A binder at this site faced two kinds of chemistry at once. Strands, helices and loops present nonpolar side chains, which favor being covered, next to polar groups, which are costly to take out of water unless they find new partners. The target was a single-stranded DNA-binding protein from Lactobacillales, possibly just one domain of it, and the binder was a nanobody. Every structure and binding effect described here was computed, and none was measured.

The target sequence: MNQFSGIGRVVRQIELIETPQGNNVINNVLAIPKRRNTNEQSADFIPFVVWGKTAELMHQYVKKGHQIGVSGHFQSRHYTNKQEQTVYVVELVVESITFTQSHGSDREDSDLTPESLAELFQ

The starting nanobody: EVQLQASGGGFVQPGGSLRLSCAASGATSSTYAMGWFRQAPGKEREFVSAITVLSRTFHYYADSVKGRFTISRDNSKNTVYLQMNSLRAEDTATYYCAWRSLVLDPDSRAYWGQGTQVTVSS

Residues are numbered sequentially along each chain, not by an antibody scheme. Changes always refer to the nanobody, and each design was built on the baseline, the best design up to that point.

The first design made the change L54->T in CDR2, and predicted affinity stayed about level. The starting nanobody could not be placed on the target with confidence, so there were no earlier contacts to compare. The new threonine rested against the target's F99, but that brought no clear advantage, and the starting sequence remained the baseline.

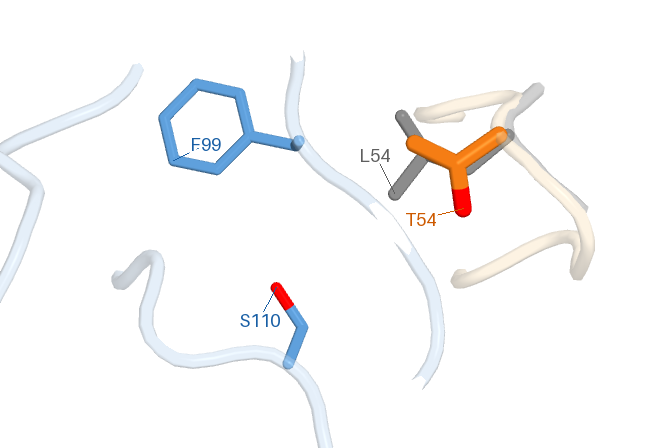
L54->T near the target's F99 and S110, with the old side chain in gray, the new one in orange and target residues in blue. Here and below, any dashes link polar atoms that lie close in one sampled model; the text counts only contacts that most of the models share.

The next design combined L54->I/P106->D, and it outperformed the baseline in silico. Now there was an interface to read. The nanobody's I54 lay against the target's F99 and T100. In CDR3, D106 hydrogen-bonded to the backbone of the target's K53 and T54, with further bonding to that threonine, including through its own backbone. A nonpolar contact and a polar anchor had arrived together, so neither could take sole credit. Both were carried forward.

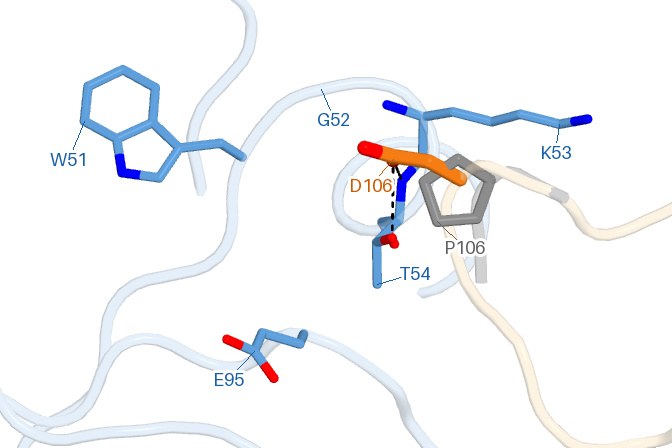
P106->D beside the target's G52, K53 and T54.

With L104->I/A110->P, both in CDR3, predicted affinity decreased. Like the leucine before it, I104 touched the target's L57 and F99 and formed a backbone-to-backbone hydrogen bond with I97. Proline likewise kept alanine's contact with the target's F121. Elsewhere, the nanobody's F47 reached the target's L117, while its S108 lost a backbone hydrogen bond to K53. Either new residue may have strained the loop, and neither was kept.

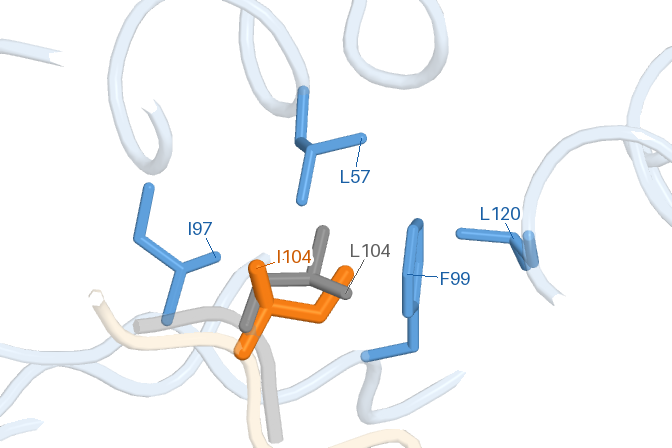
L104->I among the target's L57, I97 and F99.

L104->T, on its own, lowered predicted affinity sharply, and the complex no longer had a reliable pose. Threonine is shorter than leucine and brings a hydroxyl group. It probably could not cover the nonpolar surface of the target's L57 and F99, and that contact may also have been what held the loop's backbone against I97.

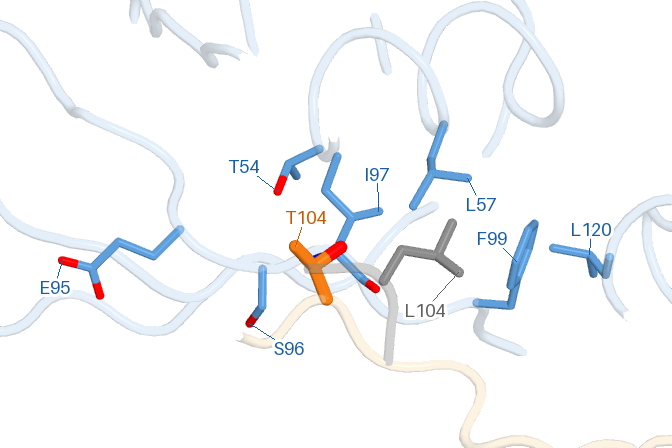
L104->T laid onto the earlier design's pose, near the target's L57, I97 and F99.

Back in CDR2, F58->R increased predicted affinity. The phenylalanine had been lying against the target's D109 and S110, a polar setting for an aromatic ring. Arginine lay against the target's Q101 and D106 instead. The nanobody's I54 and R56 also engaged Q101, the latter through a backbone hydrogen bond, and its Y60 met T113. A flexible, positive side chain plausibly suited this acidic loop better, although no salt bridge appeared. This design became the baseline.

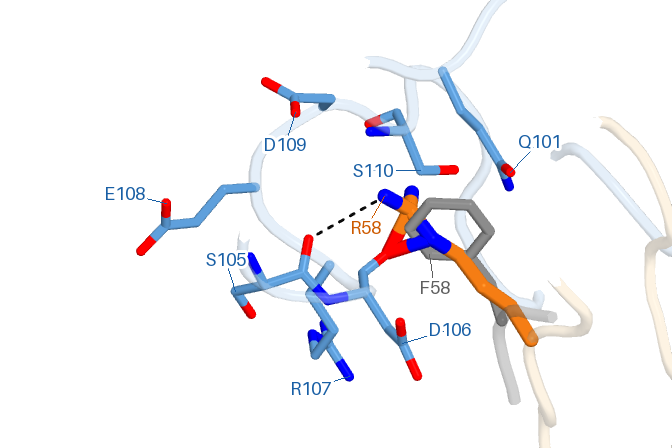
F58->R along the target loop containing Q101, D106, D109 and S110.

Then came the reversion D106->P, which underperformed in silico. Aspartate's hydrogen bonds to the target's K53 and T54 disappeared, and proline only grazed those residues and E95. The nanobody's S108 lost its bond to K53, and Y60 left the target's T113. Proline has neither a polar side chain nor a backbone NH to offer at this end of a target helix. This single change supported a contribution from D106 itself, and the aspartate stayed.

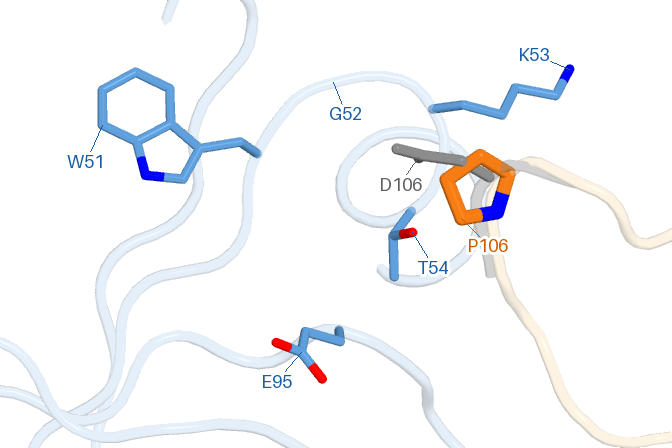
D106->P next to the target's K53, T54 and E95.

The CDR3 change L102->M also decreased predicted affinity. Leucine had touched the target's F99, and the longer methionine reached both F99 and L120. The nanobody's Y60 traded the target's P114 for L112, while S55 and R58 lost contacts with the target's Q101. The extra reach may have come at the expense of CDR2's fit, a reminder that a local gain has to be weighed against the whole interface.

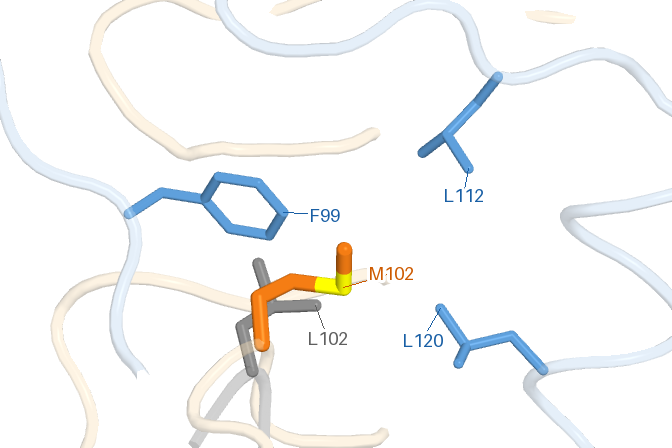
L102->M with the target's F99, L112 and L120.

For D105->T/D106->S, predicted affinity was essentially unchanged. Threonine lay against the target's S96, as aspartate had. Serine at 106 kept a backbone hydrogen bond to the target's T54 but gave up the rest of aspartate's network, while the nanobody's R56 gained contact with Q101. A loss at one position might have been offset at the other, but the pair could not show that. The baseline stood.

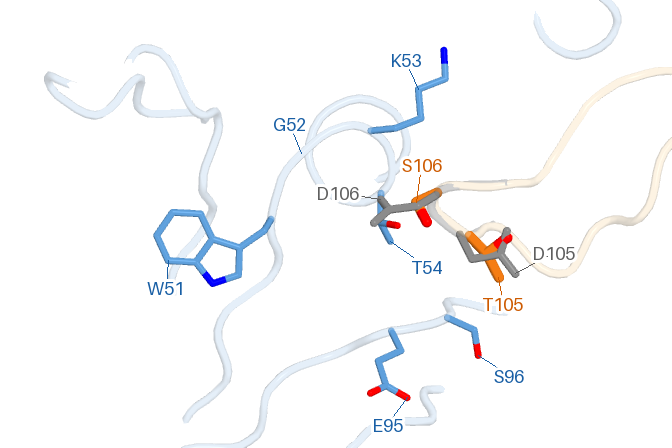
D105->T/D106->S near the target's K53, T54, E95 and S96.

M34->F/I54->T, spanning CDR1 and CDR2, underperformed by a wide margin in silico. Position 34 only brushed the target's F121 with either side chain. At 54, isoleucine had covered the target's F99, T100 and Q101, whereas threonine kept only Q101. The nanobody's S55 and R56 lost their hydrogen bonds to that glutamine, and new contacts from Y60 and W112 did not make up the difference. Weaker CDR2 packing was a plausible cause, though the bulky F34 could also have disturbed the nanobody's core.

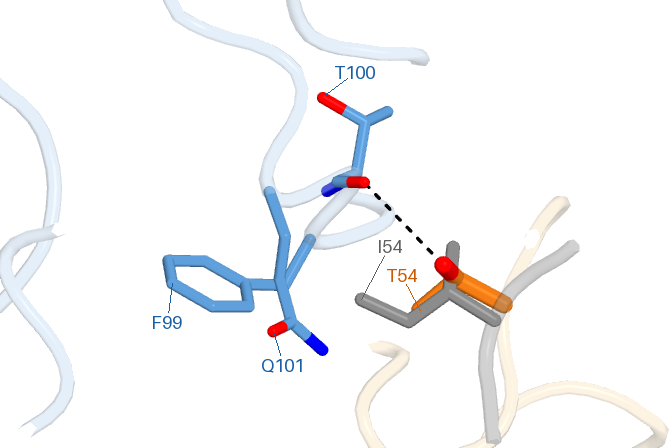
I54->T against the target's F99, T100 and Q101.

With I54->S alone, predicted affinity fell steeply. Serine hardly reached the target's F99 and Q101, and the hydrogen bonds from the nanobody's S55 and R56 to Q101 vanished again, although A50 gained contact with the target's L117. Isoleucine's nonpolar bulk seemed to seat the loop so that its neighbors could bond. Threonine had been neutral here in the first design, but that comparison was with a nanobody that had no settled pose to lose.

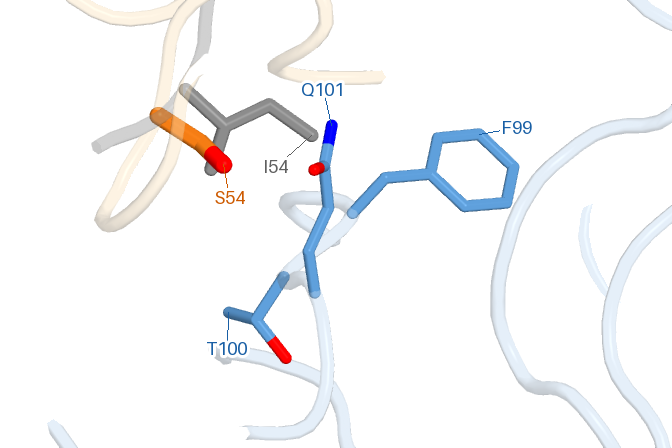
I54->S facing the target's F99, T100 and Q101.

The single change D105->S outperformed the baseline in silico. Both residues lay against the target's S96, and elsewhere the nanobody's Y60 merely moved from the target's T113 to L112, so the contacts did not explain the gain. Removing a negative charge near the target's E95 may have helped. If so, the earlier threonine at 105 could have had a similar benefit, masked by the loss of D106. S105 joined the baseline.

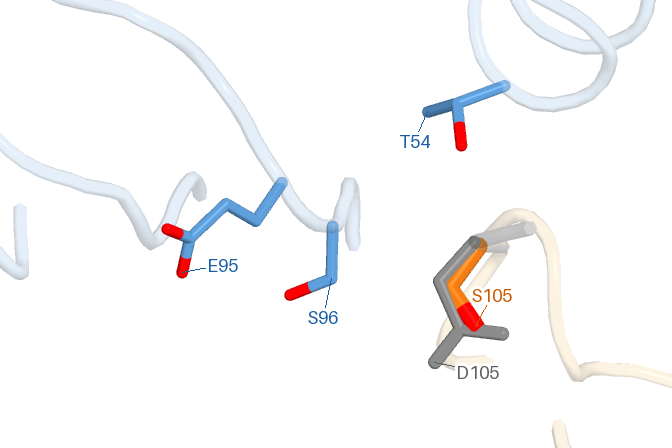
D105->S beside the target's T54, E95 and S96.

A98->R, at the base of CDR3, caused a large decrease in predicted affinity. Alanine had sat against the target's F121. Arginine touched both F121 and Q122 and hydrogen-bonded to their backbone, and the nanobody's F47 and A50 picked up L117. However, its A110 and W112 both lost contact with F121. The small alanine probably left room for that ring to nestle among several side chains, an arrangement that arginine disrupted despite its new bonds.

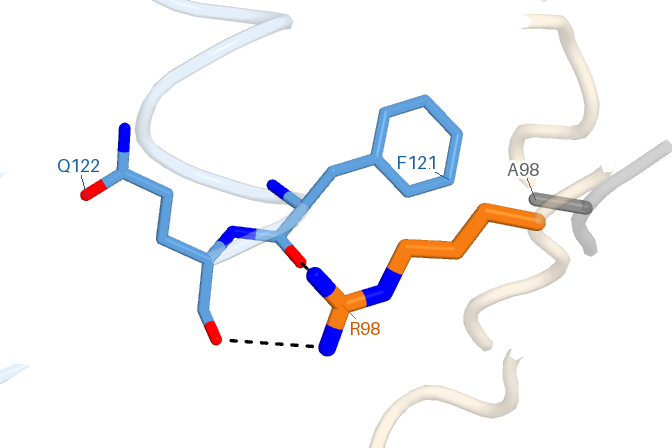
A98->R at the target's F121 and Q122.

S55->H in CDR2 left predicted affinity about where it was. In this baseline, serine made only marginal contact with the target's Q101, and histidine formed a backbone hydrogen bond to it. Such a bond does not require the histidine ring, which may be why the larger side chain offered no clear benefit. Serine was retained.

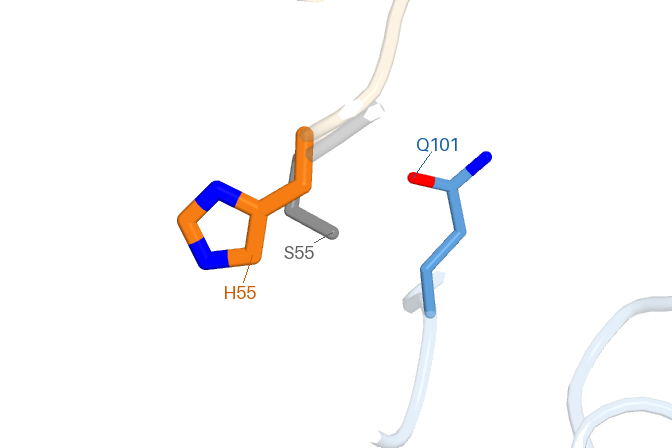
S55->H next to the target's Q101.

In CDR1, T31->L underperformed in silico. Both side chains rested against the target's T98, and no other contacts were gained or lost, so the contacts gave no explanation. Leucine may simply have added nonpolar surface without finding anything more to bury it against.

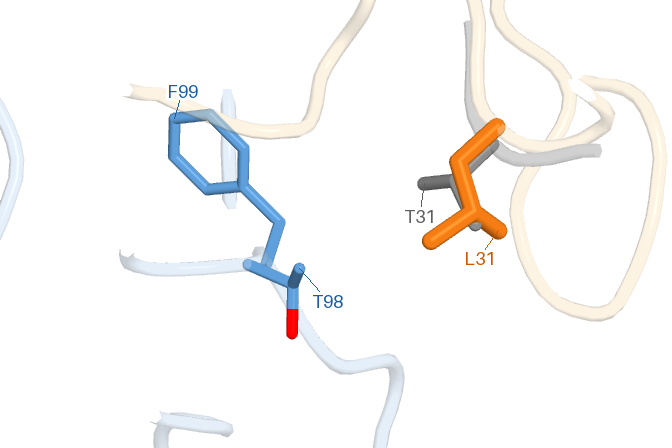
T31->L near the target's T98 and F99.

Pairing L104->I/D106->S reduced predicted affinity greatly. Isoleucine again preserved the contacts with the target's L57, I97 and F99, while serine kept only the backbone bond to T54. The nanobody's S108 lost its bond to K53, as in the other design containing I104. A new salt bridge from R58 to the target's D111 and a contact from A50 to L117 did not compensate. Isoleucine branches closer to the backbone than leucine does and may have fitted less well, but it was never tested alone.

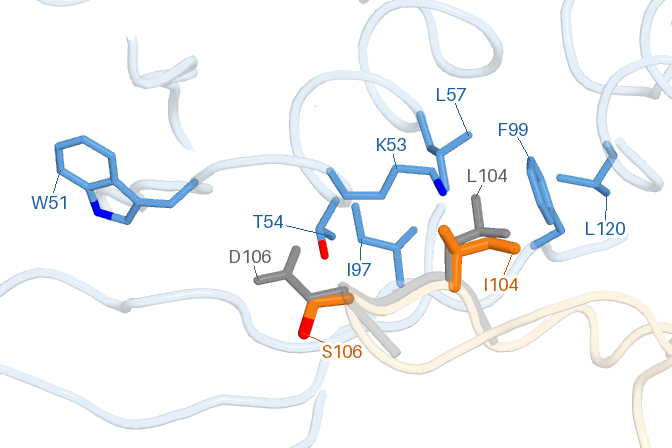
L104->I/D106->S among the target's K53, T54, L57, I97 and F99.

Another CDR3 pair, V103->H/S108->N, fell far below the baseline in silico and gave no dependable pose. Valine had only skimmed the target's S96, I97 and T98, and serine had made a backbone hydrogen bond to K53. Both replacements were larger and could have crowded the interface or altered the loop's shape. Their effects could not be separated.

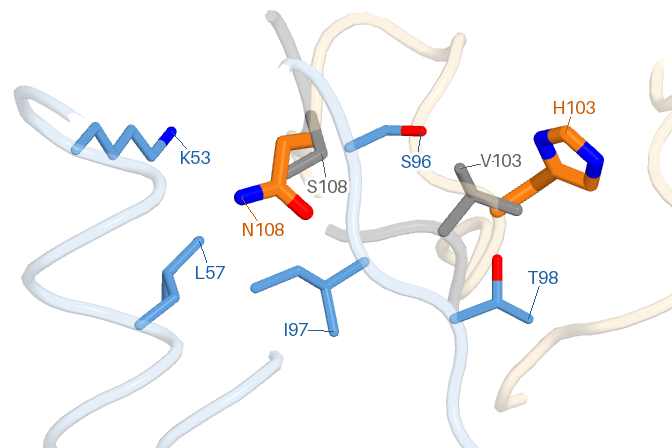
V103->H/S108->N laid onto the earlier design's pose, near the target's K53, S96, I97 and T98.

With L104->D, predicted affinity dropped heavily, and again the nanobody could not be placed with confidence. In the baseline pose, aspartate would put a charge where leucine met the target's L57 and F99, beside the backbone bond to I97. Stripping water from a carboxylate is costly on such a nonpolar surface. Together with the threonine result, this suggested that the position needed a hydrophobic side chain.

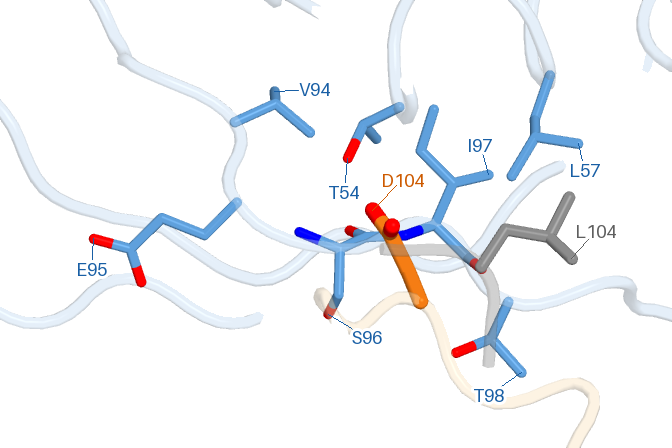
L104->D laid onto the earlier design's pose, near the target's L57 and I97.

R58->E/L104->Y underperformed severely in silico, leaving no trustworthy pose. In the baseline, R58 hydrogen-bonded to the backbone of the target's R107, and L104 met L57, I97 and F99. Glutamate reversed the charge facing an acidic loop, and tyrosine may have been too large for leucine's place. Either change could have been responsible.

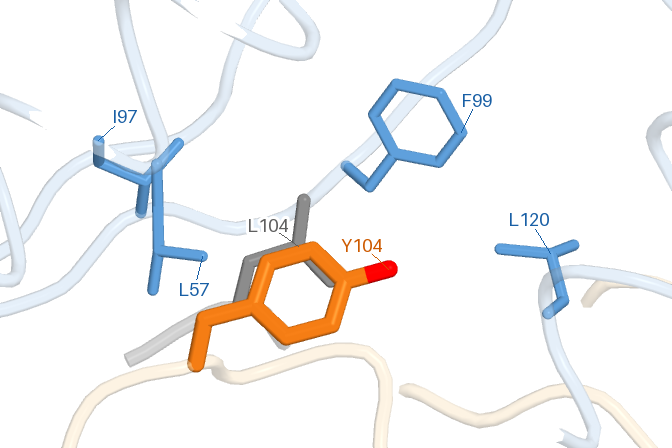
L104->Y with the target's L57, I97, F99 and L120.

The best design overall was therefore the one that added S105, carrying L54->I/F58->R/D105->S/P106->D relative to the start. It far outperformed the starting nanobody in silico, although confidence in its predicted interface was only moderate.

Its sequence: EVQLQASGGGFVQPGGSLRLSCAASGATSSTYAMGWFRQAPGKEREFVSAITVISRTRHYYADSVKGRFTISRDNSKNTVYLQMNSLRAEDTATYYCAWRSLVLSDDSRAYWGQGTQVTVSS

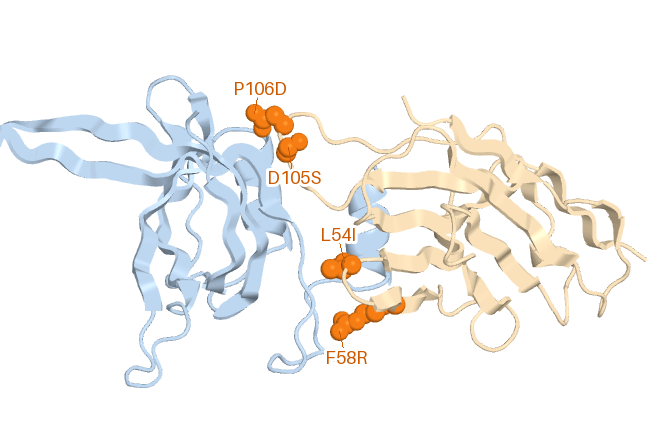
The whole final complex, with the target in pale blue, the nanobody in pale orange and the side chains that differ from the start as orange spheres.

So what did this target want? The predictions favored nonpolar side chains of the right shape around the target's F99. The nanobody's L104 covered L57 and F99 while pairing its backbone with I97, L102 fared better than methionine, and I54 spanned F99 through Q101. They also favored room for the target's F121, with a small residue at nanobody position 98 and A33, F37, R100, A110 and W112 sharing the contact. The framework's F47 and Y60 extended that surface toward the target's P114, L117 and A118.

At the polar contacts, the predictions favored aspartate at nanobody position 106 for bonding to the target's K53 and T54, a small neutral serine at 105, and arginine at 58 facing the acidic loop. They disfavored small polar residues at 54 and 104, a negative charge at 104, proline at 106, a long charged side chain at 98 and leucine at 31. New contacts alone were a poor guide, since several designs gained them while losing others and came out with lower predicted affinity.